# Variants of an antibody Fv against a ChsH2 OB-fold protein

The target is a ChsH2 C-terminal OB-fold domain-containing protein from Alphaproteobacteria.

Target sequence: MGSRLDDEPTKDVNPVVSEILRRAKTGELCCLSCAAGCGATDYAARICPLCGKPVELRPVSGRGRIHSYSVFHAPFNSKLPAPYTVLLVELEEGPRLAVVFDGEGGPPQKVGDAVVFSGADDGIVRFSMA

Starting Fv, numbered sequentially along each chain: VH: QVQLVQSGAEVKKPGASVKVSCKAFGYGFFSLALHWVRQAPGQGLEWVGWIMPQLDITRYAQKFQGRVTMTRDTSISTAYMELSRLRSDDTAVYYCARSEGLVHEAYFDYWGQGTMVTVSS VL: DIQMTQSPSSVSASVGDRVTIACQASQSISNGLNWYQQRPGKAPQLLIYKASNLYSGVPSRFSGSGSGTDFTLTINSLQPEDFATYYCQQGYSEVSTFGGGTKLEIK

A model of the two together, with the target as the first chain:
């Protein structure tokens, strides 16, 4: 078995990712946005593609739609056993984020369903049905 | 501009390991899946596996289970594929390729330039 | 893993010809089949995704059709730049697989 069965939480030393997860743990989901107010940008953006100004983390509504999803049948770690559902959520603000579905009774009904941020812990951001 | 840039060619002996890197530019490396595909000289494409960098989730083709490990460092937008216990039939060009979606949406729109790995005694 | 059987393994054709390449999946993959072109010494390039969608910048002489287990790539009015190897790939399951390839050669 690979490293997926160890008990260590997901770690990421990227400062942007660490800050996103830190704020999400306190209930504040963020995305990258133009400092001059042009709007939310891709997490790959280093500068605003519209005006060239810097990007910064800003809170988002926490609402989005399921763009795609998959049920995974191998454990992620001891705190996220299989099966679990990963959603690729398109936020209202435009960016996409991979999250774990936080729902009773199994996977979501369909692509396009409305979902909402429901919490974060152990390096995992969770969304549930709106 | 979306670009995937891979590490240079490698020459290895049987029994060794190789670690190939793939650095992403111009897109959201964090949120999108990255796949590895190899091609032996004169042969077809063979899918090796996939990593989703945000969650560090991996899946491997059955024939590589136990010999391949895919990892990433999101701080430098770089993915890695390590193949161990090399044999001569592992000689191939190894490509990384990105996919915009998860299952049902896995088509590879951008590819790295390829890394030649040669395994010879 | 889902097996992808591609035929023919090679075909000779002339500029202006119409060529059809087939791909068959060992189980239903809905529309989760993609087509790639590969020229010698180059990485593959996406042509068709999700069975029938033409990727941006790909000429309209390329088309894809099929669903379930049986899929076809069609090239109408071959051009000199179309002589290459073509691959199908299923992106339907957690584990992706490629067909064996079809080499298209000038007659």
């Amino acid at each position: 078995m690979g490293s997926r069965l160890d008990d260590e939480p997901t770690k990421d030393v990227n400062p942007v990712v660490s800050e996103i997860l830190r704020r999400a743990k306190t209930g504040e989901l963020c995305c990258l946005s133009c400092a001059a107010g042009c709007g939310a940008t891709d997490y790959a953006a280093r500068i605003c593609p519209l005006c060239g100004k810097p990007v910064e983390l800003r809170p988002v509504s926490g609402r989005g739609r399921i763009h795609s999803y998959s049920v995974f049948h191998a454990p992620f770690n001891s705190k996220l056993p299989a099966p679990y559902t990963v959603l690729l959520v398109e936020l209202e603000e435009g960016p996409r984020l991979a999250v774990v579905f936080d729902g009773e009774g199994g996977p979501p009904q369909k692509v396009g369903d409305a979902v909402v941020f429901s919490g974060a812990d152990d390096g995992i951001v969770r969304f549930s049905m709106a | 501009q979306v670009q995937l840039v891979q590490s240079g060619a490698e020459v290895k002996k049987p029994g060794a390991s190789v670690k190939v890197s793939c650095k992403a530019f111009g897109y959201g490396f964090f949120s999108l899946a990255l796949h590895w595909v190899r091609q032996a000289p004169g042969q077809g494409l063979e899918w090796v596996g996939w990593i989703m960098p945000q969650l560090d989730i991996t899946r491997y083709a059955q024939k590589f289970q136990g010999r391949v490990t895919m990892t990433r460092d999101t701080s430098i937008s770089t993915a890695y594929m390590e193949l161990s216990r090399l044999r001569s039939d592992d000689t191939a060009v190894y490509y990384c390729a990105r996919s915009e979606g998860l299952v049902h949406e896995a088509y590879f729109d951008y590819w790295g330039q390829g890394t030649m790995v040669t395994v010879s005694s | 893993d889902i097996q992808m059987t591609q035929s023919p393994s090679s075909v000779s054709a002339s500029v202006g010809d119409r060529v059809t390449i087939a791909c068959q999946a060992s189980q239903s993959i809905s529309n989760g089949l993609n087509w790639y072109q590969q020229r010698p010494g180059k990485a593959p390039q996406l042509l068709i995704y999700k069975a029938s969608n033409l990727y941006s910048g790909v000429p309209s002489r390329f088309s894809g059709s099929g669903s379930g287990t049986d899929f076809t790539l069609t090239i109408n009015s071959l051009q000199p730049e179309d002589f290459a190897t073509y691959y199908c790939q299923q992106g339907y399951s957690e584990v992706s697989t490629f067909g064996g390839g079809t080499k298209l050669e000038i007659k």

All structures and effects on binding are computed predictions, not measurements.

## VH G28L + I57E

In the starting design, the first reference, VH G28 grazes target D42 and VH I57 rests on target F76. With G28L + I57E, predicted binding drops sharply. No reliable pose emerges, although placing a charge against an aromatic ring is a plausible cost.

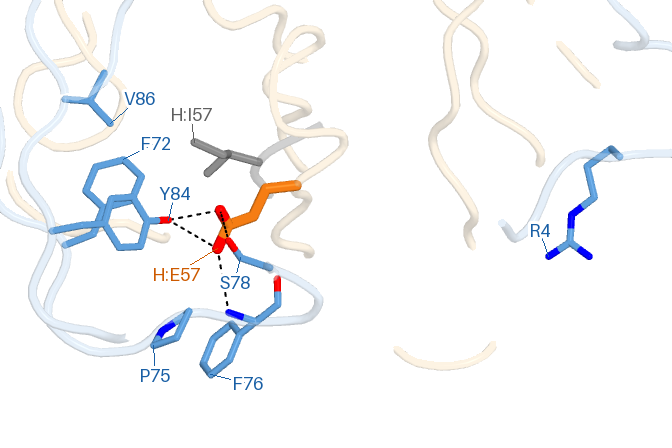
VH I57E (old side chain gray, new orange) near target F72, F76 and Y84 (blue). The close-ups each come from a single predicted structure, whose polar contacts are dashed; the description keeps to bonds found in a majority of the models.

## VH G28D + R59Y

VH G28 borders target D42, and VH R59 lies near the similarly charged target R4. G28D + R59Y is predicted to be an affinity-reducing change. VH Y59 packs against target F72, but VH D28 brings a second carboxylate beside D42, a repulsion that may outweigh the one removed.

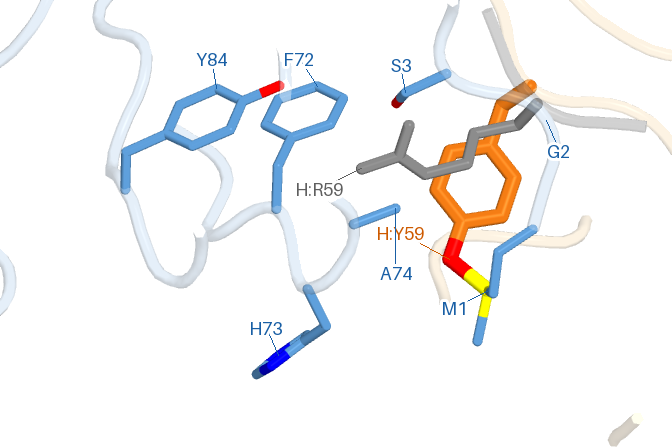
VH R59Y with target F72, H73 and Y84.

## VH Q54W + E100W

VH Q54 contacts target A98 and hydrogen-bonds to its backbone, while VH E100 brushes target L88 and R96. Q54W + E100W yields a looser binder in the model. VH W54 keeps both A98 interactions and VH W100 meets target H67, so the contacts do not explain the decline.

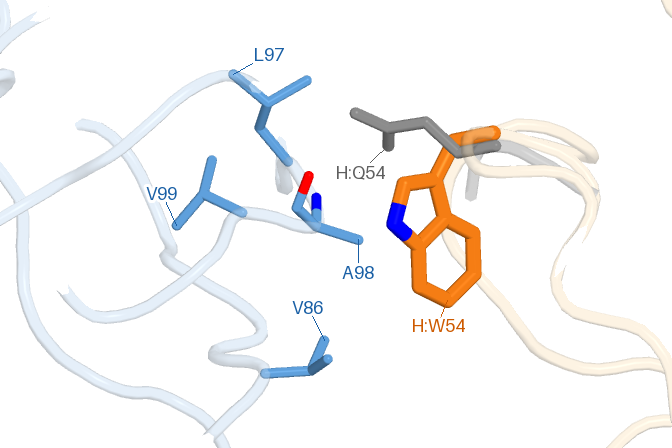
VH Q54W with target L97, A98 and V99.

## VH M52S + I57R

VH M52 and I57, both in CDR-H2, cover target V86 and F76, respectively. M52S + I57R is expected to lower affinity greatly. The complex cannot be modelled with confidence; polar and charged replacements probably suit this hydrophobic patch poorly.

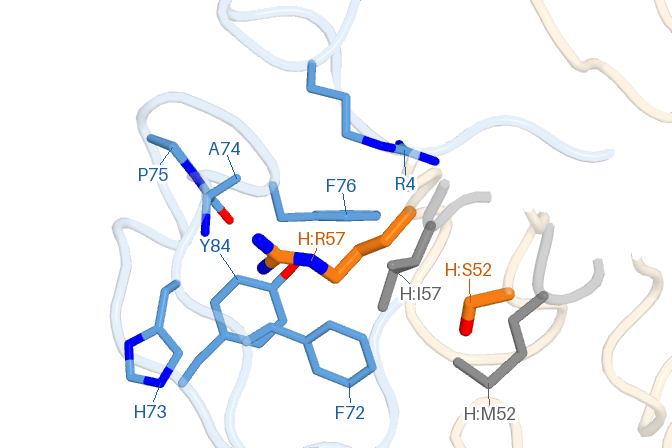
VH M52S + I57R, overlaid on the reference pose, with target F72, F76 and Y84.

## VH I57L + E100D

VH I57 sits against target F76, and VH E100 only skims target L88 and R96. I57L + E100D may render the Fv more potent at binding, by prediction, and the variant becomes the reference. VH L57 retains F76, while VH D100 forms a salt bridge with R96 and a backbone hydrogen bond to target H67. VH L55 also gains contact with target A98. The shorter acid may position its charge better, though its contribution is not isolated.

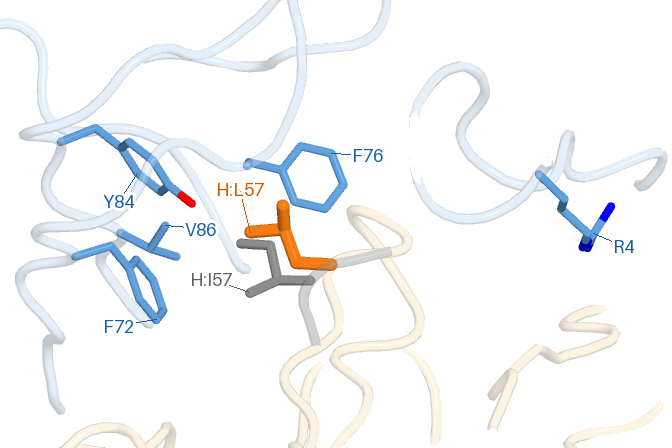
VH I57L with target F72, F76 and Y84.

## VH L57M + L102T

VH L57 touches target F76. VH L102 lies on target Y69, V86, L87 and L88, with its backbone bonded to target S68. L57M + L102T is predicted to leave the Fv better able to bind, and both mutations are carried forward.

VH M57 now reaches target F72, F76 and Y84, and VH T102 adds hydrogen bonds to target S68, S70 and the Y69 backbone. Flexible methionine plausibly fits the aromatic cluster, while threonine matches the strand's polar groups. Together they appear to offset packing lost at VH M52, L55 and R72.

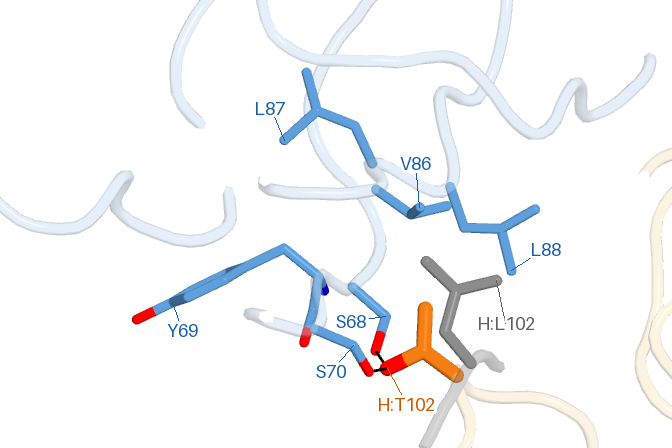
VH L102T with target S68, Y69, S70 and L88.

## VH G101S + V103K

In CDR-H3, VH G101 lightly contacts target S68 and L88, and VH V103 leans on target F72. With G101S + V103K, modelled binding falls steeply. VH S101 adds no contact, VH K103 leaves F72, and hydrogen bonds from the VH D100 backbone to target R96 and from VH H104 to target S70 disappear. Losing valine's nonpolar contact is a likely contributor.

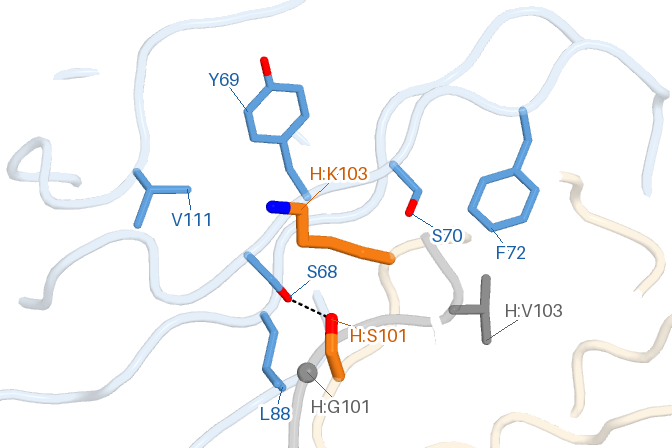
VH G101S + V103K with target S68, S70, F72 and L88.

## VH T58I + G101R

VH T58 has no persistent target contact, and VH G101 only grazes target S68 and L88. T58I + G101R is computed to be an affinity-enhancing change and gives the new reference. VH I58 packs against target R4. VH R101 lies along target H67 and S68 and hydrogen-bonds to the H67 backbone.

Elsewhere, the VH F30 backbone bonds to target D42 and VH H104 meets target F72, although VH D100 loses its backbone bond to target R96. The gain may come from engaging two nearly idle positions.

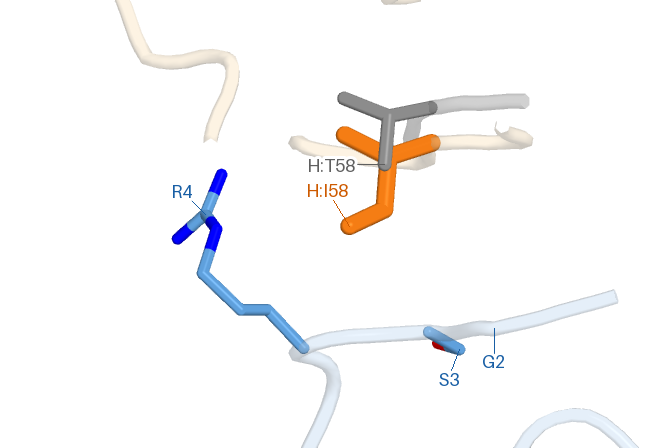
VH T58I with target G2, S3 and R4.

## VH S31W + I58E

VH S31 fits against target R96 and L97, bonding to the R96 backbone, and VH I58 contacts target R4. S31W + I58E yields a much looser predicted binder. VH W31 extends to target A98 but lacks the hydrogen bond, and VH E58 exchanges R4 for backbone bonds with target G2 and S3. VH F30 loses target D42 and A44, suggesting that tryptophan's bulk displaces CDR-H1.

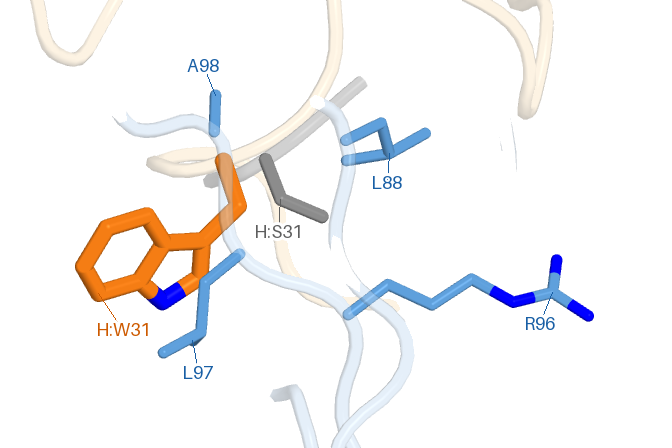
VH S31W with target R96, L97 and A98.

## VH G28R + M57F

VH G28 is in marginal contact with target D42, while VH M57 spans target F72, F76 and Y84. G28R + M57F is expected to lower affinity substantially. VH R28 engages target A40, T41, D42 and P95, but VH F57 loses F72. A rigid ring may fit the cluster less well, or CDR-H1 may depend on glycine's backbone freedom.

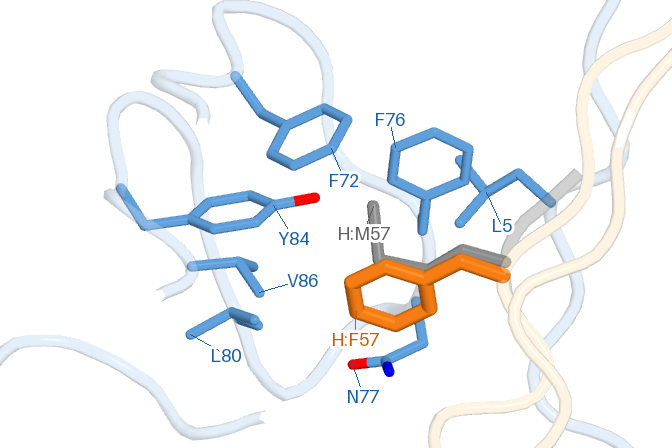
VH M57F with target F72, F76 and Y84.

## VH Q54S + D100Y

VH Q54 contacts target L97 and bonds to the A98 backbone; VH D100 bonds to target H67 and pairs with target R96. Q54S + D100Y may render the Fv far less potent at binding, according to the model. VH S54 and Y100 scarcely reach A98 and H67, and VH T102 loses its backbone bond to target S68. A new bond from VL E94 to the target H73 backbone apparently cannot replace these polar anchors.

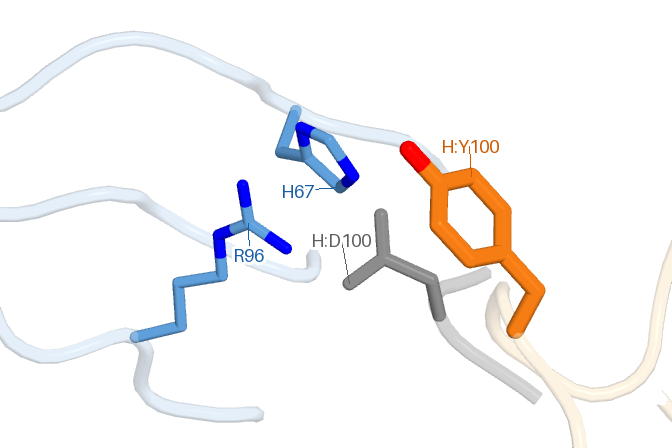
VH D100Y with target H67 and R96.

## VH L32F + L55I

VH L32 and L55 rest on target L88 and V86, respectively. L32F + L55I is predicted to leave the Fv much less able to bind. VH F32 contacts target R96 instead, VH I55 only brushes target F76 and V86, and VH S31 loses target L97. Both replacements are hydrophobic, so side-chain shape seems to matter on this strand.

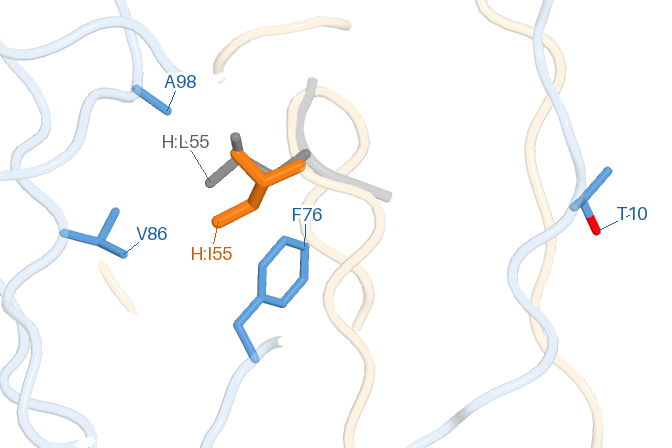
VH L55I with target F76, V86 and A98.

## VH D56W + E105Y

VH D56 forms a salt bridge with target R4, and VH E105 hydrogen-bonds to target S68. With D56W + E105Y, computed binding drops. Neither aromatic residue finds a lasting contact, and VH R101, T102 and H104 each lose some earlier packing. Giving up the two polar interactions is the likely cost.

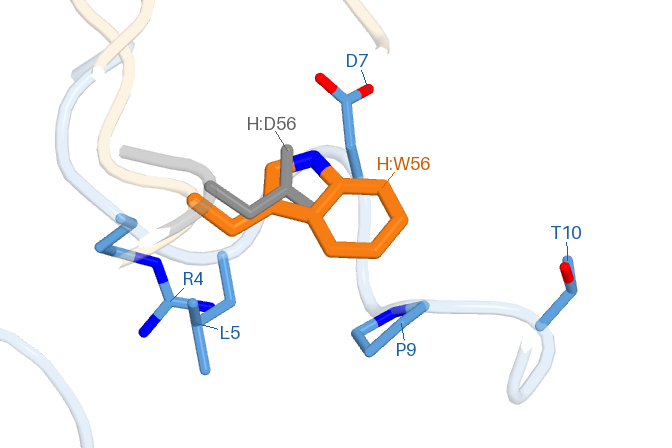
VH D56W with target R4, L5 and D7.

## VH I58D + E105T

VH I58 lies against target R4, and VH E105 bonds to target S68. I58D + E105T is modelled as an affinity-reducing change. VH D58 makes a salt bridge with R4, whereas VH T105 hardly reaches S68. The new ion pair may not repay the lost packing and hydrogen bond.

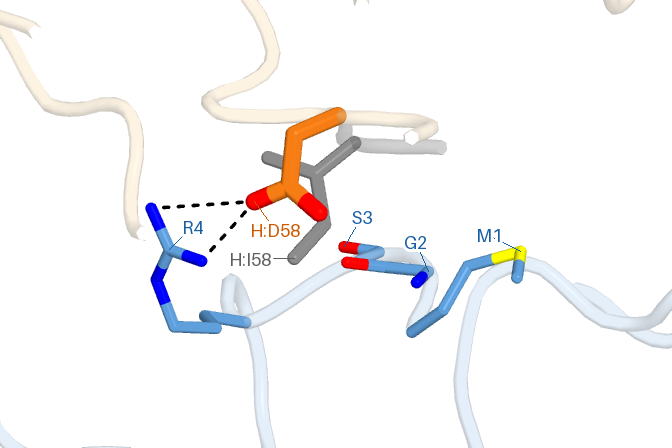
VH I58D with target G2, S3 and R4.

## VH D100W + E105N

VH D100 holds target H67 and R96, and VH E105 holds target S68. D100W + E105N yields a far looser binder in the prediction. Without a dependable pose the cause is uncertain, but removing both acids may undo the polar network of CDR-H3.

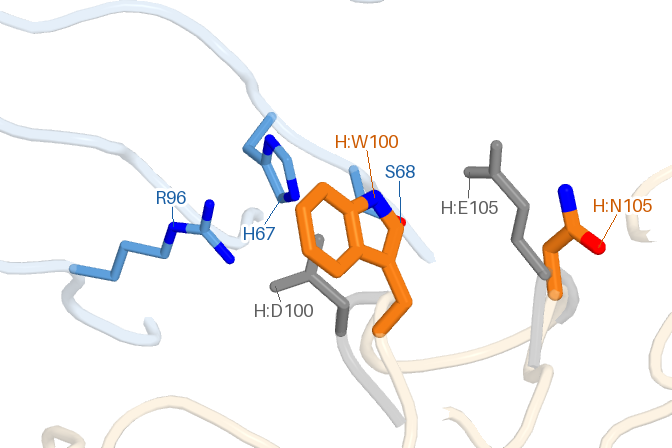
VH D100W + E105N, overlaid on the reference pose, with target H67, S68 and R96.

## VH I57M + T58I + E100D + G101R + L102T

The best design combines these mutations. It is predicted to bind far better than the starting Fv, with a confidently modelled interface.

Final sequence: VH: QVQLVQSGAEVKKPGASVKVSCKAFGYGFFSLALHWVRQAPGQGLEWVGWIMPQLDMIRYAQKFQGRVTMTRDTSISTAYMELSRLRSDDTAVYYCARSDRTVHEAYFDYWGQGTMVTVSS VL: DIQMTQSPSSVSASVGDRVTIACQASQSISNGLNWYQQRPGKAPQLLIYKASNLYSGVPSRFSGSGSGTDFTLTINSLQPEDFATYYCQQGYSEVSTFGGGTKLEIK

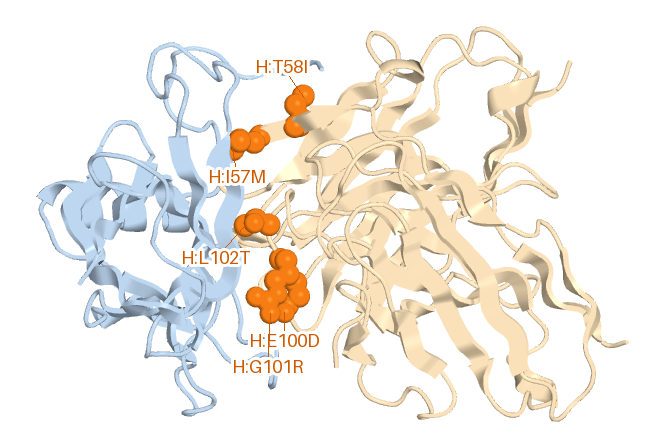
The final complex, with the target pale blue, the Fv pale orange and the mutated side chains as orange spheres.

The predictions favor an interface carried mainly by VH, although paired mutations leave each position's role an inference. CDR-H3 suits polar side chains along target H67 to S70: a short acid at VH 100 that also pairs with target R96, arginine at 101, threonine at 102 and glutamate at 105. The target's hydrophobic surface favors closely fitted nonpolar residues, with VH M57 among F72, F76 and Y84, VH V103 on F72, and VH L32 and L55 on L88 and V86. VH S31 and Q54 supply bonds to the target backbone, while acidic VH D56 and aliphatic I58 hold target R4.

The predictions disfavor variants carrying charge at VH 57 or 103, acids at 58, aromatics at 31, 32, 56, 57 or 100, or replacements of VH G28, Q54 or E105. Extra bulk or a new salt bridge does not ensure better predicted binding when existing contacts are lost.